The target is a LytTR family transcriptional regulator from Carboxylicivirga, possibly a single domain of the full protein. The site is a stretch of strands, together with the flanking loops and a nearby helix. The binder is an 87-residue minibinder.

Target sequence: MKKSTLILECQNQVQRIKCQHIVYLQYQQGAIRIWLNNNTQKQHSKSLRVVEQSLPDNFVKINRNVIINLHYLSAYFKTSQKVVLENGVEFDVSRRNASPLLGKILLLT

Starting binder sequence: SLEEMLRVAERGAARIPLMPNEDRVRISIFPDDGSPRGAARVSYPPEYAEKLIEVFRRHGIYVLGVAERLSREEAVALVRDIIEALQ

In the starting model, the binder's three strands and adjoining loops meet the site, and binder G65 and A67 form backbone hydrogen bonds with target Y76. Each trial mutates the parent, the best design so far, and is compared with it. All structures and changes in binding described here come from computation, not experiment.

Trial 1 makes Q87R at the binder's C-terminus, where the glutamine has no stable contact with the target. Here the mutation is predicted to keep binding steady, and the parent is retained. The arginine also finds no lasting partner, so its charge probably lies too far from the site to matter.

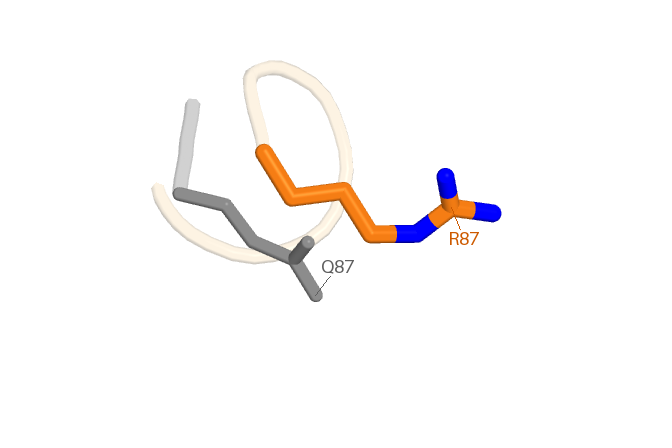
Q87R is shown with the old side chain in gray and the new one in orange; target residues, blue in the close-ups, are too distant to appear. These views use one predicted model apiece and draw its polar contacts as dashes; the discussion ignores those that don't recur across predictions.

Trial 2 combines M19A, R24E and V63P. Binder M19, in the first strand, rests on target L73, and loop residue V63 on target L106. R24, in the second strand, hydrogen-bonds to target H71, lies against it and forms a salt bridge with target E86. The set is predicted to weaken the interaction greatly and is discarded. The variant has no reliable placement on the target. An acid facing E86, lost nonpolar surface and a proline-constrained loop are all plausible causes.

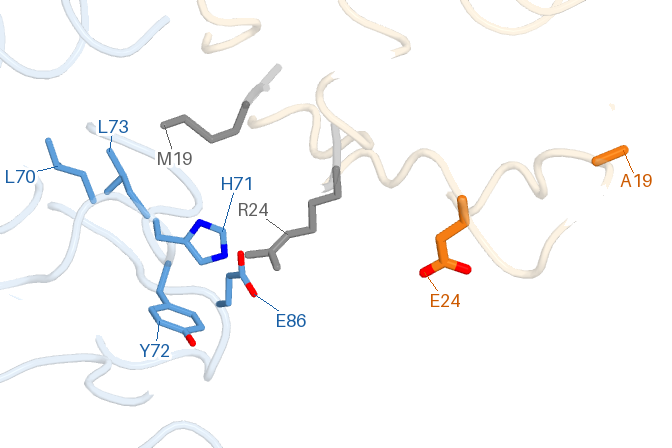
R24E and M19A, with the variant superposed on the parent's pose, are shown near target H71, L73 and E86.

Trial 3 tests F30Y in the binder's second strand, where the phenylalanine sits against target A75, F77 and V84. The mutation seems not to matter for predicted binding, so F30 stays. The tyrosine keeps A75 and F77, loses V84 and hydrogen-bonds to target S74. The polar gain may offset the lost packing.

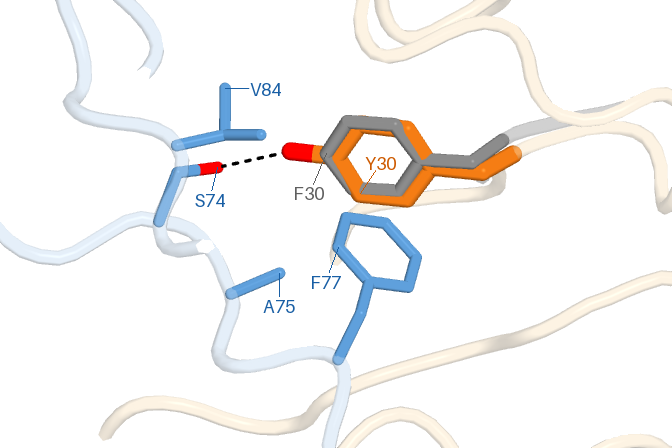
F30Y is shown with target S74, A75, F77 and V84.

Trial 4 introduces R15Y in the binder's first strand, where the arginine lies against target F77. Here the mutation raises predicted binding, and the variant becomes the parent. The tyrosine touches the same residue. A rigid aromatic ring probably suits this nonpolar neighbor better than a flexible, charged chain does.

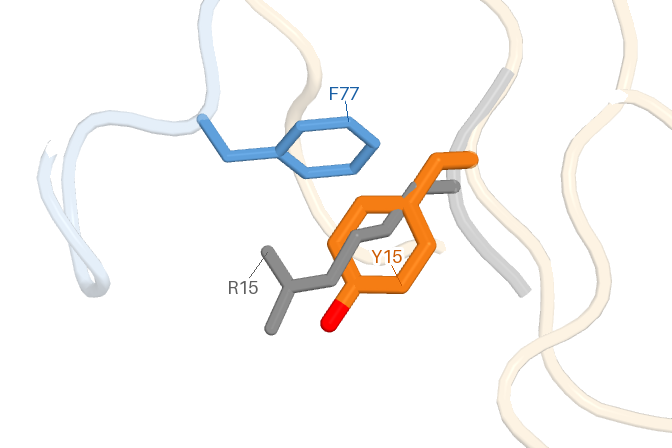
R15Y is shown beside target F77.

Trial 5 applies R24F, R26A and R41Q. Binder R24 engages target H71, and both it and its strand neighbor R26 form salt bridges with target E86. R41, in the third strand, hydrogen-bonds to the E86 backbone. The modelled interaction becomes much weaker, and the set is dropped. F24 lies against H71 and E86 without polar bonds, A26 scarcely reaches E86, and Q41 bonds to target S74 instead. Removing all these positive charges around E86 is a likely cause, although no single mutation can be blamed.

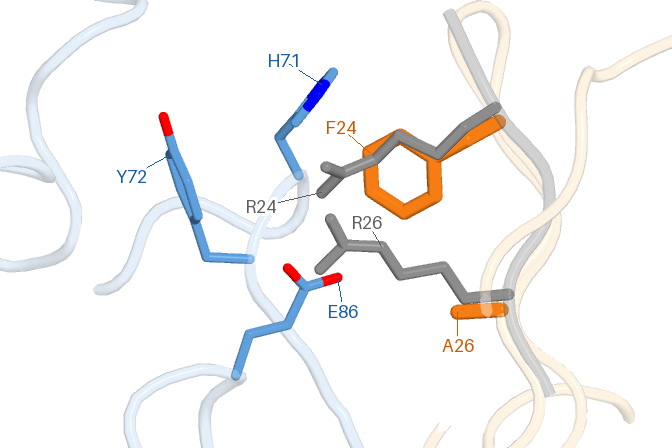
R24F and R26A are shown with target H71, Y72 and E86.

Trial 6 makes S28T in the binder's second strand, where the serine hydrogen-bonds to target S74. The mutation seems to help binding in the prediction and is carried forward. The threonine only grazes S74, while binder M19 gains contact with that residue. The benefit may come from this added packing or from threonine's preference for strands, and the original hydrogen bond appears dispensable.

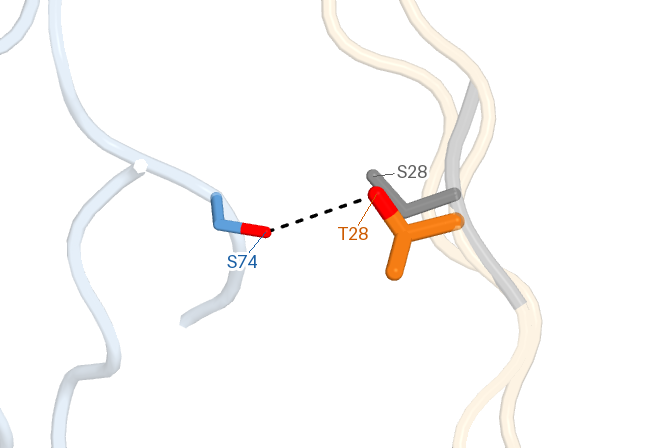
S28T is shown beside target S74.

Trial 7 tests E22Q in a binder loop, where the glutamate makes only marginal contact with target K2. Here the mutation lowers predicted binding and is not kept. The glutamine has no persistent target contact. Since the side chains are similar in size, lost charge attraction to the lysine is a reasonable explanation.

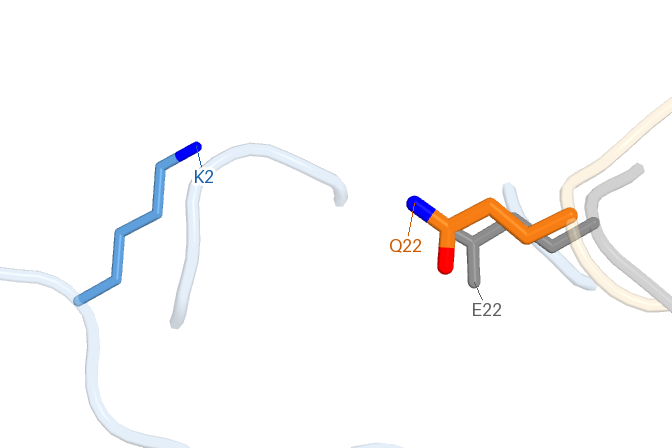
E22Q is shown near target K2.

Trial 8 combines P36M, L64H and A67E, all in binder loops. P36 rests on target V84 and E90, and L64 on target T109. A67 pairs with the backbone of target Y76 and touches F77. The computed interaction weakens sharply, and the parent stands. No dependable bound arrangement emerges. A charge beside F77, a more polar residue at T109 and a loosened loop could each contribute.

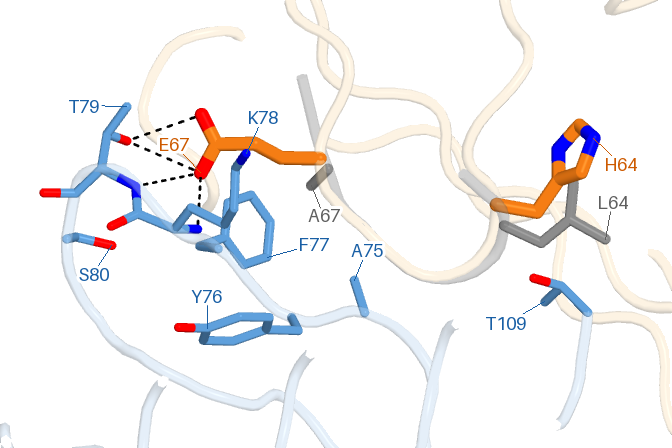
A67E and L64H are shown with target Y76, F77, K78 and T109.

Trial 9 makes R24K, replacing the binder arginine that bonds to target H71 and pairs with target E86. The mutation appears to make little difference to predicted binding, and R24 is retained. The lysine keeps the salt bridge but none of the H71 contacts. This suggests that positive charge near E86 matters more at this position than the bonds to H71.

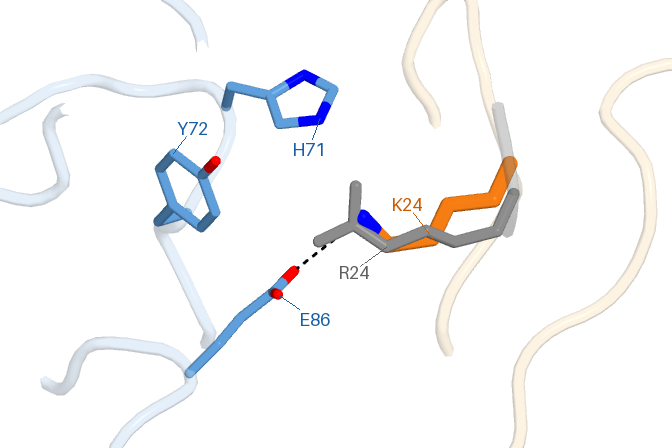
R24K is shown with target H71, Y72 and E86.

Trial 10 introduces F30E, replacing the binder ring that covers target A75, F77 and V84. Here predicted binding falls steeply, and the mutation is rejected. The variant cannot be placed on the target with confidence. Given that tyrosine is tolerated, the likely problem is the exchange of a ring for a charged group that is costly to bury on a nonpolar patch.

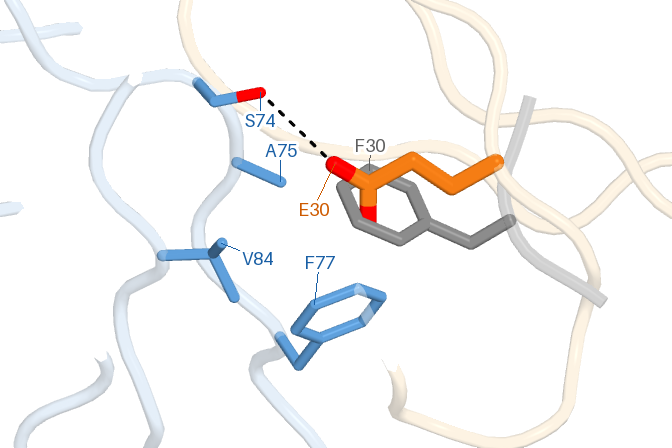
F30E is shown with target S74, A75, F77 and V84.

Trial 11 tests A67G, at the binder loop residue that pairs with the target Y76 backbone and touches F77. The mutation is expected to weaken the interaction, so A67 stays. Glycine preserves the backbone bond but loses the F77 contact, and a hydrogen bond from binder D23 to target H71 also disappears. The alanine methyl probably supplies useful packing and restrains the loop.

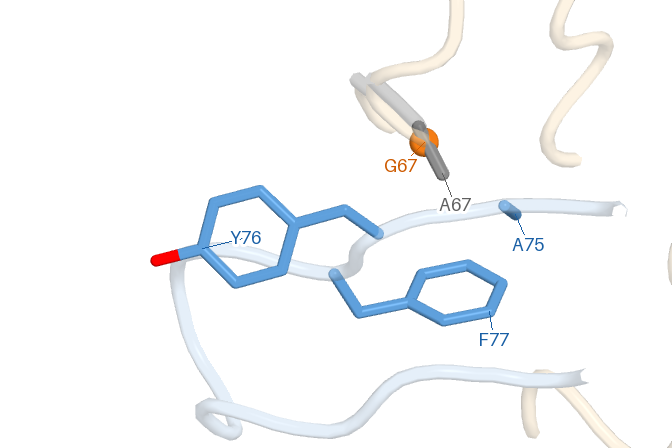
A67G is shown with target A75, Y76 and F77.

Trial 12 makes P36E in a binder loop, where the proline lies against target V84 and E90. The mutation seems to hurt modelled binding and is set aside. The glutamate touches target G88 instead, and binder R24 loses part of its contact with target H71. Likely costs are the lost packing, a less rigid loop and a negative charge near E90.

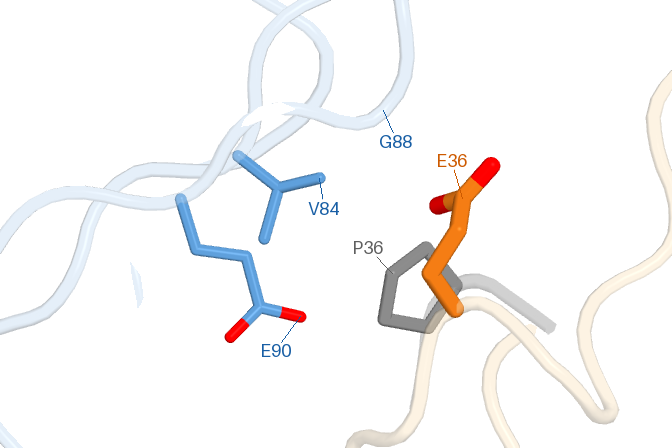
P36E is shown with target V84, G88 and E90.

Trial 13 applies P17M, N21Q and A67V. In the binder's first strand, P17 rests on target A75, and N21 touches target H71 and bonds to its backbone. A67 meets target Y76 and F77. Here the set lowers predicted binding by a large margin and is discarded. The modelling yields no trustworthy complex. Each replacement is larger than the original, so crowding is plausible, but the responsible position is unknown.

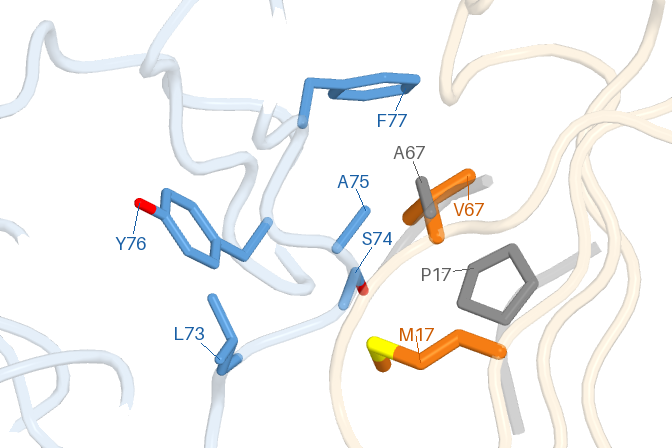
A67V and P17M are shown with target L73, A75, Y76 and F77.

Trial 14 combines R26L, F30Y and V66S. Binder R26 forms a salt bridge with target E86, F30 covers target A75, F77 and V84, and loop residue V66 lies against target K78. The interaction is predicted to be far weaker, and the parent is unchanged. L26 touches E86 without a charge pair, Y30 keeps the packing and bonds to target S74, and S66 only brushes target Y76 and K78. Binder M19 loses S74, and binder D23 and R24 lose hydrogen bonds to target H71. Because F30Y alone was neutral in an earlier parent, the cause more likely involves R26L, V66S or the combination.

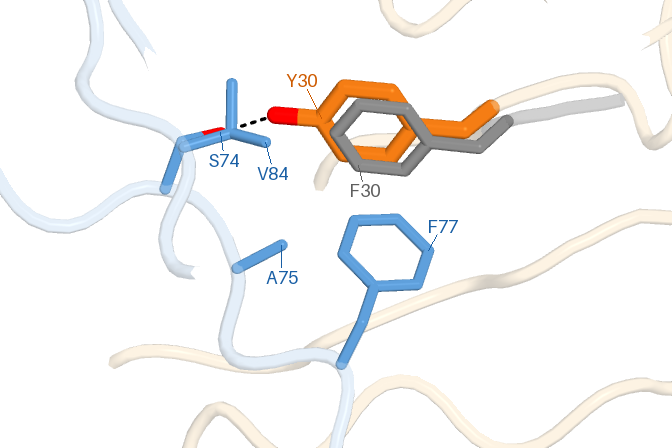
F30Y is shown with target S74, A75, F77 and V84.

Trial 15 introduces E22N, F30W and L64V. Binder E22 is loosely in contact with target K2, F30 sits on the A75, F77 and V84 patch, and L64 touches target T109. The set seems to hurt predicted binding severely and is not kept. N22 has no stable partner, W30 keeps the patch and adds target S74, and V64 still reaches T109. Binder R24 loses its contacts with target H71. The lost charge at position 22 echoes E22Q, and the larger ring may shift the binder, but the contacts do not fully explain so large a drop.

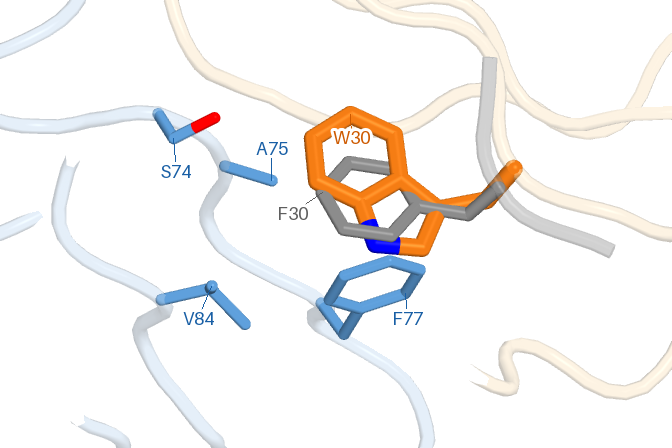
F30W is shown with target S74, A75, F77 and V84.

Trial 16 makes P17A, R26M and G34A. Binder P17 rests on target A75, R26 touches target E86 and forms a salt bridge with it, and loop residue G34 just reaches target F77. Here the set raises predicted binding and becomes the parent. A17 keeps A75, M26 lies against E86, and A34 packs against F77 and target K82. Binder P20 gains target T109, while M19 loses target S74 and V63 loses target L106. Added packing at position 34 or a more regular strand without proline may help, but neither is isolated. The R26 salt bridge is evidently not essential in this setting.

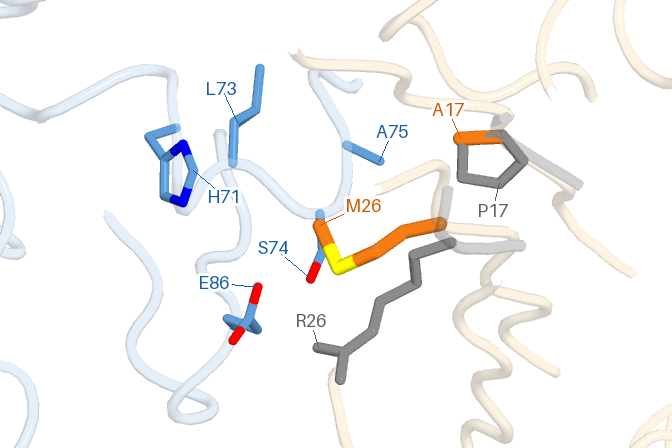
R26M and P17A are shown with target H71, L73, S74, A75 and E86.

The best design overall is the trial 16 variant, which carries R15Y, P17A, R26M, S28T and G34A. It is predicted to bind far better than the starting design, and its interface is modelled with confidence.

Final binder sequence: SLEEMLRVAERGAAYIALMPNEDRVMITIFPDDASPRGAARVSYPPEYAEKLIEVFRRHGIYVLGVAERLSREEAVALVRDIIEALQ

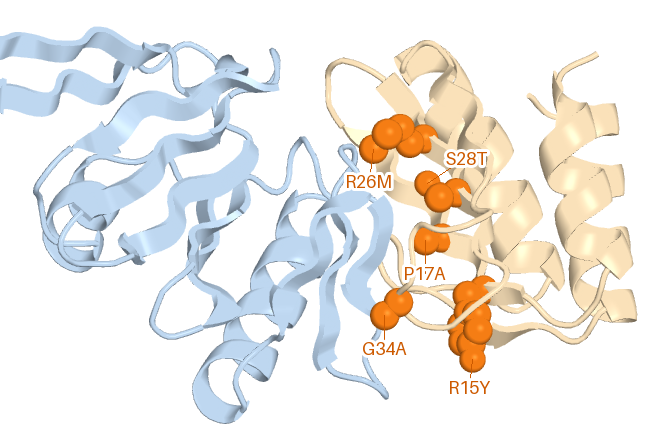
The final complex is shown with the target in pale blue, the binder in pale orange and the side chains that differ from the start as orange spheres.

The predictions favor a binder that covers the nonpolar patch of target A75, F77 and V84. This calls for phenylalanine or tyrosine at binder position 30, tyrosine at 15, alanine at 67 and proline at 36. Alanines at 17 and 34 also fit, although they are tested only as part of a set. Binder residues 65 and 67 maintain the backbone pairing with target Y76, with the nonpolar L64 and V66 alongside.

At the polar end of the site, the predictions favor arginine or lysine at binder position 24 for target E86, and glutamate at 22, which forms a salt bridge with target K2 in the final model. Threonine is preferred to serine at 28, and methionine is acceptable at 26. The changes to avoid are an acid at 30 or 36, glycine at 67, loss of the charge at 22, and removal of all the arginines around target E86 at once.